User: The target is nucleoside triphosphate pyrophosphatase from Brevibacterium.

Target sequence: MNTIVTVLASSSPSRLSLLRQAGIEPVVIRPQVDENAVVEEVSPQSVIDEVALLAQTKAHAVITALAQDPHEDLVGTADTCVLIACDSLLELNGESVGKPGNAQATAEVWKRLRGKSAVLHTGHCIALLRRGRAGWDLIDQADAVGSTTLHTADISEEEIAAYCKTGEPFHVAGALTIDGYGAAFVKSLEGDHTNVIGLSIPLARTLVTGLGISWPKLWKITST

Starting minibinder: MSEESRKRTNRFIRIFARGLEIYIERHKITDPEDRREAQKMFDGIFSVLFKAHMEELEKEEAQ

Structure prediction before any mutation:
């Protein structure tokens, strides 16, 4: 009996929620990556290159852990693993905007972001692993960056302050998410909305399919 | 990737992961924060070296 486990190499609650909404119940293995140190060492040339690099770094941190330990307590006895790692950054006027971290930084981002267009880039690294003797072996890997344009509303100082009070924007790339309070502040999108949330489901399907796995094989079907 | 390239890649991954274990052991790094910092340093180095490894495999397969 061949079973496939999906591993999400991410600390993001939004990415976990996206996979669950898509019918996938992943095992979460959180990568421990010094993102600033990696970016400094590699010096990526663009926001797109940066999110691709960081998604790959997160994937490889979990791949190396799985190479040394099968993690049977988490992944069970499956013989095949599809590992998904992502990184998201907002590009505004050619600059990357990550997680602002607090109310003051969030407000500063929104003063530049309101009434503008920006691009949310999400790097994807998806790895196909097979159970070996000591742990998991990497079979193949597929990488891509999803990019979605957002057009924001020209919100007031009072609305920015109220959004900060929710705490929602502090820990999301670009101080904005479309699946909560911030939904009202996005006028429109050009492209895939799941990419803005943190993981492009249709791009993930394309990458998984390219690795030789039919996307429905990842579904957890709970009713008949 | 080819079976030979896959075997070489997994050997690279395992050797690198083992290198971190040896580094921690030989330097007697026992503090959890210091272990996390060692791990982060190795992940940065891994990203550079793994990219170079994959590029070399691609050149070899194109020949």
């Amino acid at each position: 009996m061949n079973t496939i486990v999906t591993v999400l190499a991410s600390s993001s609650p939004s990415r976990l929620s996206l996979l669950r909404q898509a019918g996938i119940e992943p095992v979460v293995i959180r990568p421990q990556v010094d993102e600033n140190a990696v970016v400094e060492e590699v010096s990526p040339q663009s926001v797109i290159d940066e999110v691709a690099l960081l998604a790959q770094t997160k994937a490889h941190a979990v791949i190396t852990a799985l190479a040394q330990d099968p993690h049977e307590d988490l992944v069970g006895t499956a013989d095949t693993c599809v590992l998904i790692a992502c990184d998201s950054l907002l590009e505004l006027n050619g600059e990357s905007v990550g997680k602002p971290g607090n109310a003051q930084a969030t407000a500063e981002v929104w003063k530049r972001l309101r009434g503008k267009s920006a691009v949310l880039h999400t790097g994807h690294c998806i790895a196909l692993l097979r159970r070996g003797r000591a742990g998991w072996d990497l079979i193949d890997q597929a990488d891509a960056v999803g990019s979605t344009t957002l057009h924001t509303a020209d919100i007031s100082e009072e609305e920015i302050a109220a959004y900060c009070k929710t705490g929602e924007p502090f820990h999301v790339a670009g101080a904005l998410t479309i699946d909560g309070y911030g939904a009202a502040f996005v006028k429109s999108l050009e492209g895939d909305h799941t990419n803005v949330i943190g993981l492009s489901i249709p791009l993930a399907r394309t990458l998984v399919t390219g690795l030789g796995i039919s996307w429905p094989k990842l579904w957890k079907i709970t009713s008949t | 990737m080819s079976e030979e390239s896959r075997k070489r890649t997994n050997r690279f991954i395992r050797i690198f992961a083992r290198g971190l274990e040896i580094y921690i052991e030989r330097h007697k790094i026992t503090d959890p924060e210091d272990r996390r910092e060692a791990q982060k340093m190795f992940d940065g180095i891994f990203s550079v070296l793994f990219k170079a490894h994959m590029e070399e495999l691609e050149k070899e397969e194109a020949q």

All structures and binding outcomes discussed here come from computational prediction, not measurement.

Is the design with N10P, K40M and D43N predicted to bind better, worse or the same as the start?

Reply: Worse, with no reliable pose. In the start, binder N10 hydrogen-bonds to the target's L138 backbone, K40 rests on target D34, and D43 grazes the Q32–V33 loop. Proline loses that bonding group and may distort the first helix, but any of these changes could contribute.

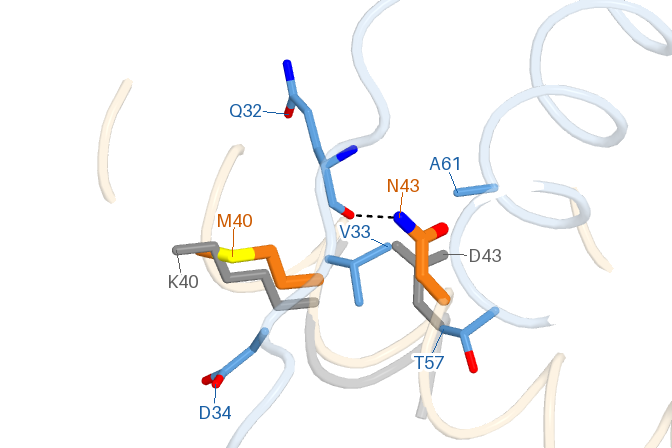
K40M and D43N near target Q32, V33 and D34, with old side chains gray, new ones orange and target residues blue. Throughout, dashed lines are the polar contacts of just the one model drawn; the text follows the consensus of the predictions, so the two can differ.

User: Should I prioritize A17T, E21D and G44E?

Reply: No, predicted binding falls sharply and the placement becomes uncertain. Binder A17 and E21 originally meet target Q68, while G44 skims target V38. Threonine may crowd the site, the shorter aspartate may miss E21's hydrogen bond, and glutamate puts charge beside a nonpolar side chain.

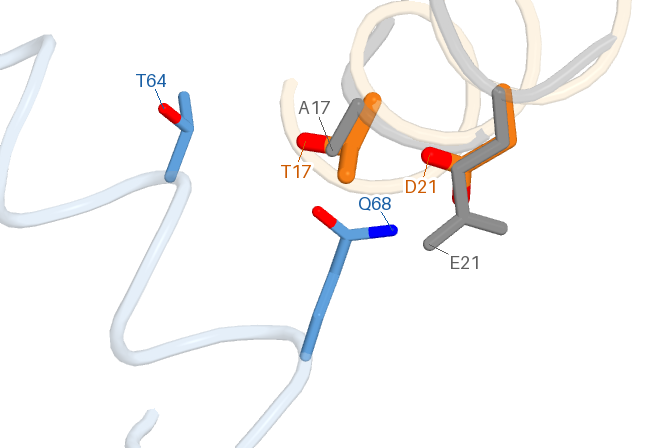
E21D and A17T overlaid on the earlier pose, near target T64 and Q68.

User: Is complex formation favoured or disfavoured by R6K, T9Q and E21K?

Reply: Disfavoured in the prediction, which finds no dependable pose. Binder R6 starts out hydrogen-bonded to the target's I139 backbone, and T9 brushes target L138. Lysine may not reproduce arginine's bonding geometry, though the charge reversal facing target Q68 could also matter.

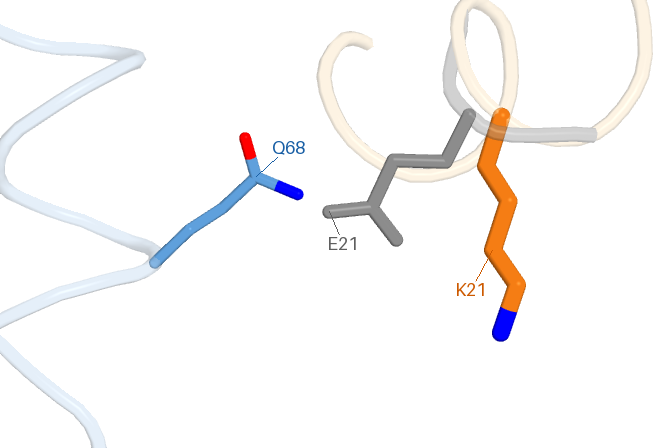
E21K overlaid on the earlier pose, beside target Q68.

User: How does E21A alone compare with the start?

Reply: Worse in predicted binding, again without a trustworthy pose. Alanine cannot make the glutamate's hydrogen bond to target Q68, which suggests that this bond helps hold the starting design in place.

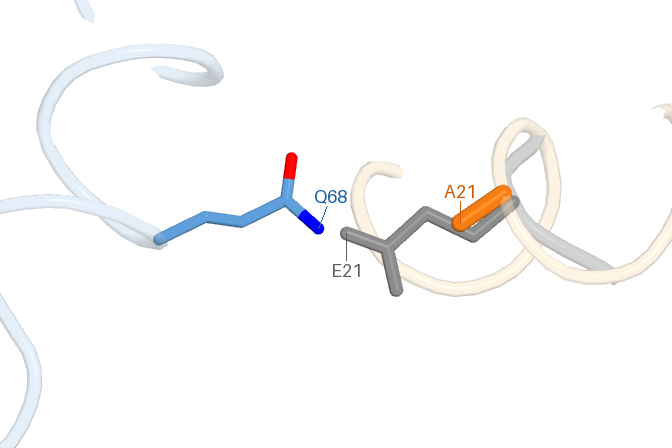
E21A overlaid on the earlier pose, beside target Q68.

User: Are R6F, I13S and A17N worth prioritizing?

Reply: No, expected binding drops steeply, and the binder has no clear position. Phenylalanine cannot supply R6's bond to the target backbone. Serine gives up I13's nonpolar packing on target I63, T64 and L138, and asparagine adds bulk against target Q68. Each is a plausible cost.

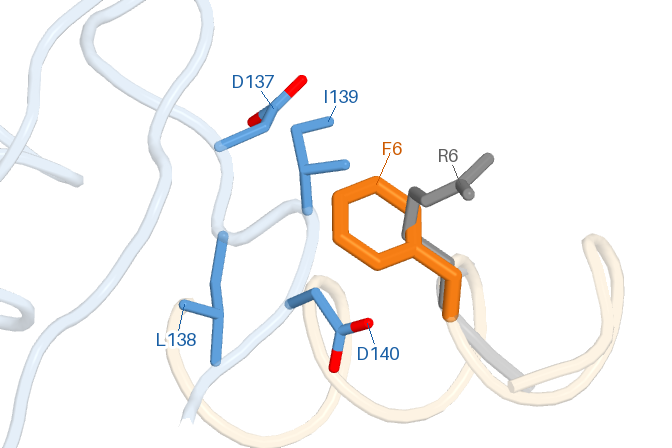
R6F overlaid on the earlier pose, along target D137 to D140.

User: Do D43L, F46H and S47D favour the complex?

Reply: They are predicted to disfavour it, leaving the pose unresolved. On the binder's second helix, F46 lies against target H60 and T64, S47 hydrogen-bonds to target T57, and D43 sits loosely nearby. A more polar ring at 46 and a charge at 47 may suit this surface poorly. The start remains the current lead.

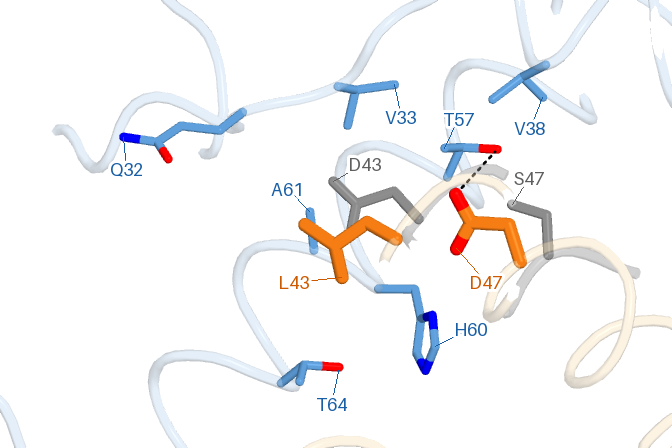
S47D and D43L near target V33, V38, T57 and H60.

User: Is G44V better, worse or the same?

Reply: Better in predicted binding, so it becomes the current lead. Glycine only skims target V38, whereas valine nestles against A37, V38 and E41 on a target helix. This change stands alone, and the gain probably comes from filling a gap with a compact nonpolar group.

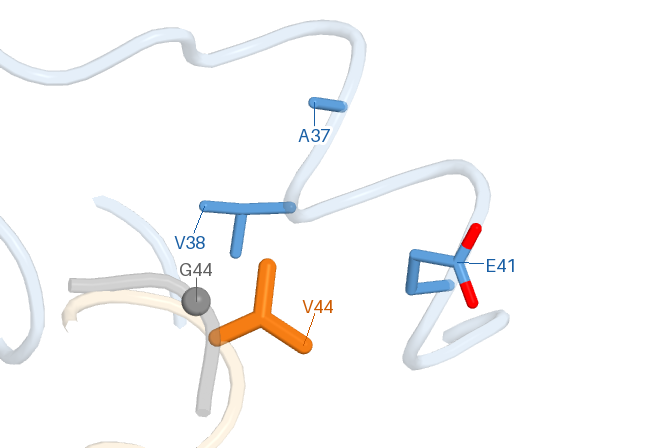
G44V beside target A37, V38 and E41.

User: Should I prioritize adding R6H, N10Y and F46Y?

Reply: No, modelled binding falls a long way, with no credible pose. In the current lead, binder R6 and N10 hydrogen-bond to the backbone of the target strand carrying L138 and I139. Rings may fit that strand edge badly, while Y46 adds a hydroxyl near target H60 and T64.

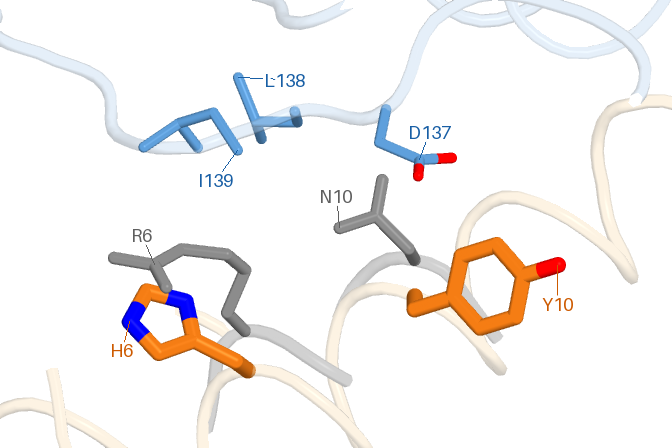
N10Y and R6H overlaid on the earlier pose, by target D137, L138 and I139.

User: Is the complex favoured or disfavoured by I13F, R36E and F46L?

Reply: Favoured in the prediction, and all three join the current lead. Binder F13 keeps isoleucine's contacts with target I63 and T64 and reaches H60 in place of L138. L46 stays on H60 but leaves T64, so a larger residue at 13 may complement a smaller one at 46. E36 sits closer against target Q32 than arginine does.

The hydrogen bonds from binder E21 to target Q68 and binder S47 to target T57 disappear, so neither seems essential in this version.

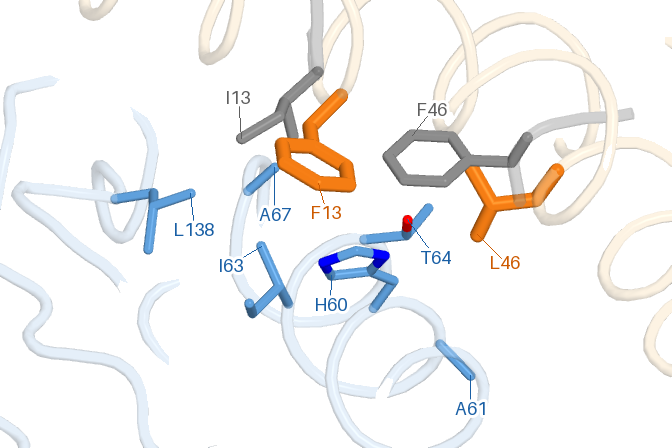
I13F and F46L around target H60, I63 and T64.

User: How do A17L, V48R and F50L compare with the current lead?

Reply: Much worse by prediction, with no settled placement. Binder A17 already touches target T64 and Q68, so leucine may not fit. Arginine replaces a valine that grazes target E41 and V42, and L50 removes a ring lying on target H60. Their effects cannot be separated.

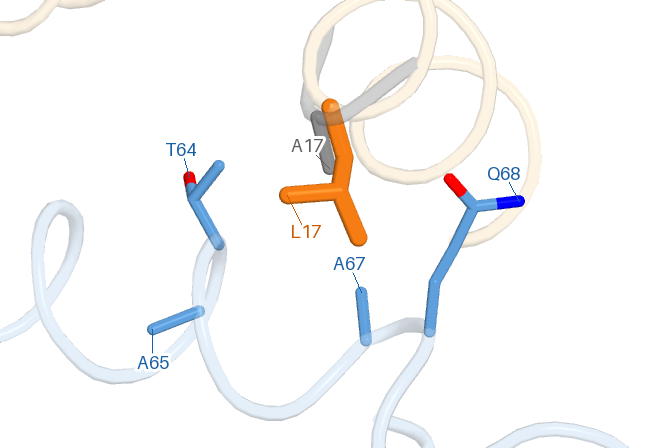
A17L overlaid on the earlier pose, near target T64, A67 and Q68.

User: Should F13L, L46D and F50Y be a priority?

Reply: No, computed binding falls heavily, and no convincing pose emerges. All three binder positions pack around target H60 in the current lead. Shrinking 13, charging 46 and adding a hydroxyl at 50 probably disrupts that nonpolar cluster.

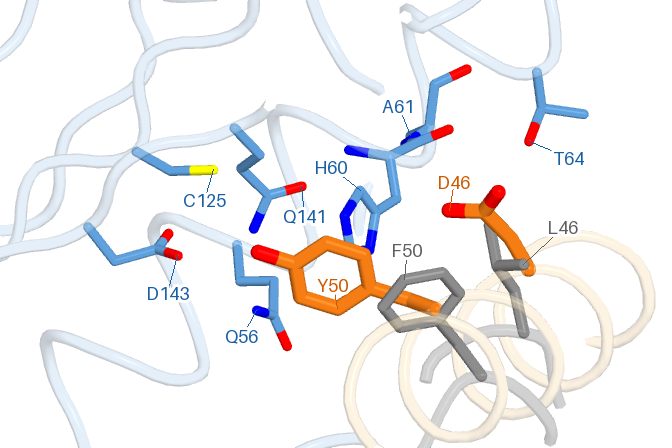
F50Y and L46D overlaid on the earlier pose, near target Q56, H60 and A61.

User: What do R14H, Q39S and S47N do to complex formation?

Reply: They strongly disfavour it in the model, and the pose is uncertain. Binder R14 forms a salt bridge with target D137 that a shorter, mostly neutral histidine is unlikely to keep. Serine may fall short of Q39's contact with target Q32, and N47 adds polar bulk near target V38 and V42.

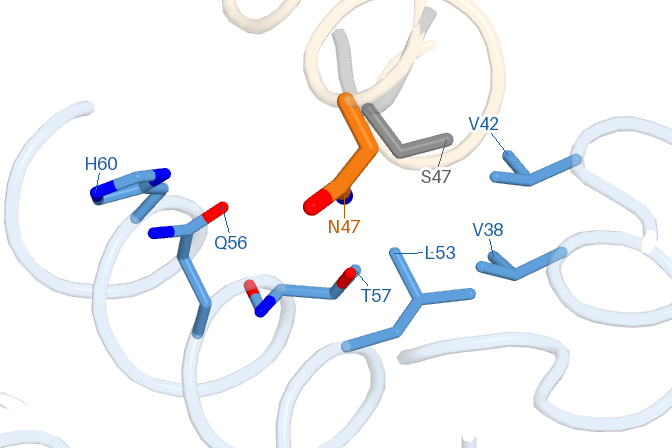
S47N overlaid on the earlier pose, near target V38, V42 and T57.

User: Is the design with A17G, S47A and K51R better, worse or the same?

Reply: Better in predicted binding, making it the current lead. Binder A47 settles on target V38, which serine only brushes, and R51 reaches target V42, where lysine has no lasting contact. G17 eases away from target T64 and Q68, and binder R14 loses its packing on target A67 and Q68. Added contact along the second helix may outweigh those losses, but no single change can take the credit.

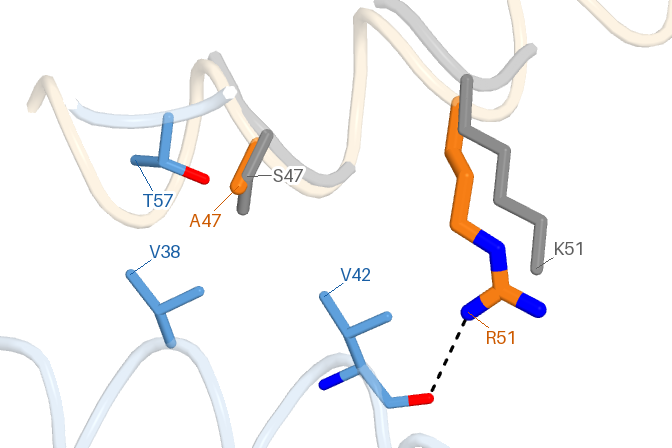
S47A and K51R near target V38, V42 and T57.

User: Should I prioritize R6K, T9V and F50L?

Reply: No, predicted binding falls sharply. Yet K6 still lies on target I139, V9 still grazes target L138, and L50 still meets target H60. Elsewhere, binder M1 and F13 gain contacts with the target strand, while E36 and R51 lose theirs with target Q32 and V42. The contacts do not readily explain so large a drop.

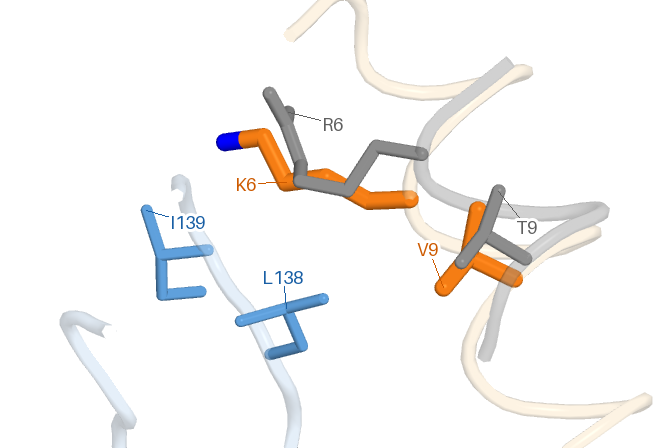
R6K and T9V beside target L138 and I139.

User: Is the complex favoured by M1K, E21L and F50N?

Reply: It is strongly disfavoured in the prediction, with no reliable arrangement. In the current lead, binder M1 and E21 only brush target D140 and Q68, respectively. That makes replacing F50's ring on target H60 with a small polar amide the likeliest cause, though not an isolated one.

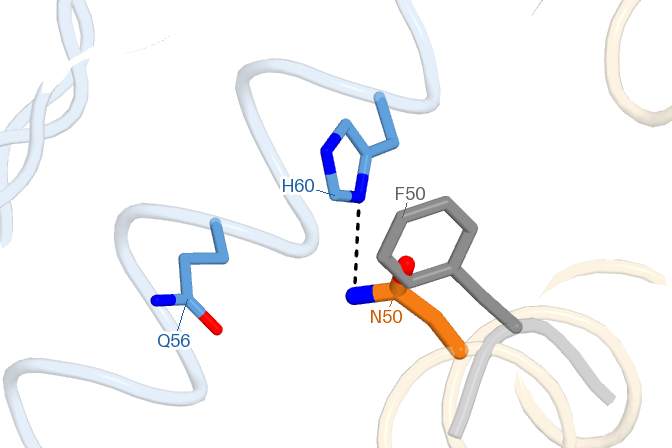
F50N near target Q56 and H60.

User: And how does F50Y alone compare?

Reply: Worse in predicted binding. Tyrosine keeps the contact with target H60 and adds Q56, and binder R6 picks up target L138, but binder A47 comes off target V38. The hydroxyl may nudge the second helix out of position. Extra contacts do not necessarily make a better design.

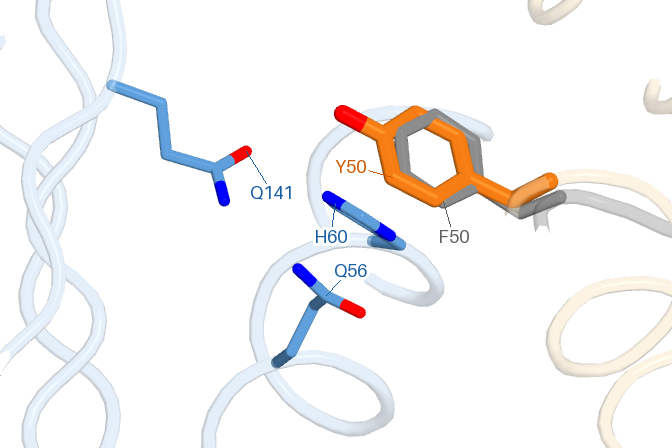
F50Y near target Q56, H60 and Q141.

User: Should I prioritize I24M, Q39E and D43S?

Reply: Yes, predicted binding rises greatly, and this becomes the current lead. Binder S43 keeps aspartate's contact with target V33 and adds a hydrogen bond to the D34 backbone. E39 packs against target Q32, which glutamine only grazes, while position 24 has no stable target contact either way.

Binder K40 shifts from target D34 to Q32 and V33, and L46 gains target A61, although A47 and R51 leave target V38 and V42. A small, neutral serine may let the helix sit closer to this acidic loop, but its contribution is not isolated.

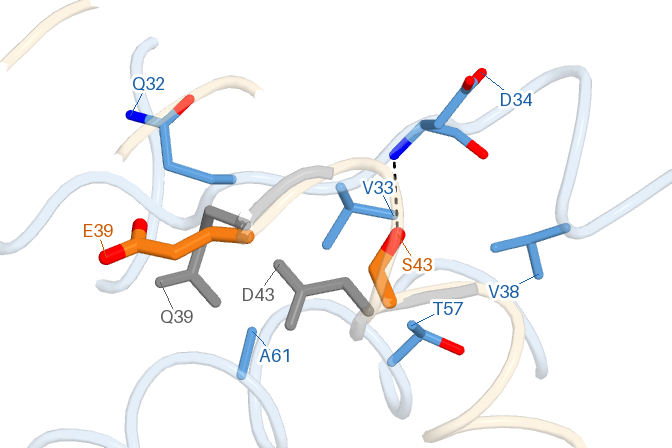
D43S and Q39E near target Q32, V33 and D34.

User: Which design is best overall?

Reply: That last one, predicted to bind far better than the start and with a confidently modelled interface. It carries I13F, A17G, I24M, R36E, Q39E, D43S, G44V, F46L, S47A and K51R.

Final sequence: MSEESRKRTNRFFRIFGRGLEIYMERHKITDPEDREEAEKMFSVILAVLFRAHMEELEKEEAQ

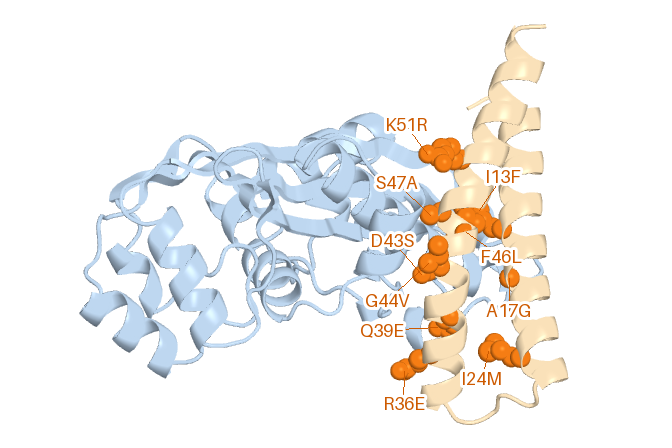
The final complex, with the target pale blue, the binder pale orange and side chains that differ from the start as orange spheres.

User: What does this target want from a binder?

Reply: The predictions favour nonpolar packing around target H60, supplied by binder F13, L46 and F50, plus a compact hydrophobic residue at 44 against target A37, V38 and E41. Valine at 44 is the only gain traced to a single change.

Along the target's D137–I139 strand, they favour keeping binder R6 for packing, N10 for its backbone hydrogen bond and R14 for its salt bridge. At the target's Q32–D34 loop, the best design uses a small hydrogen-bonding serine at 43, with E36, E39 and K40 lying against Q32.

They argue against replacing F50, even with tyrosine, and against E21A in the starting design. With less certainty, since these changes come in groups, they also disfavour larger residues at 17 and 47, polar or charged ones at 46, and proline or aromatic rings facing the target strand.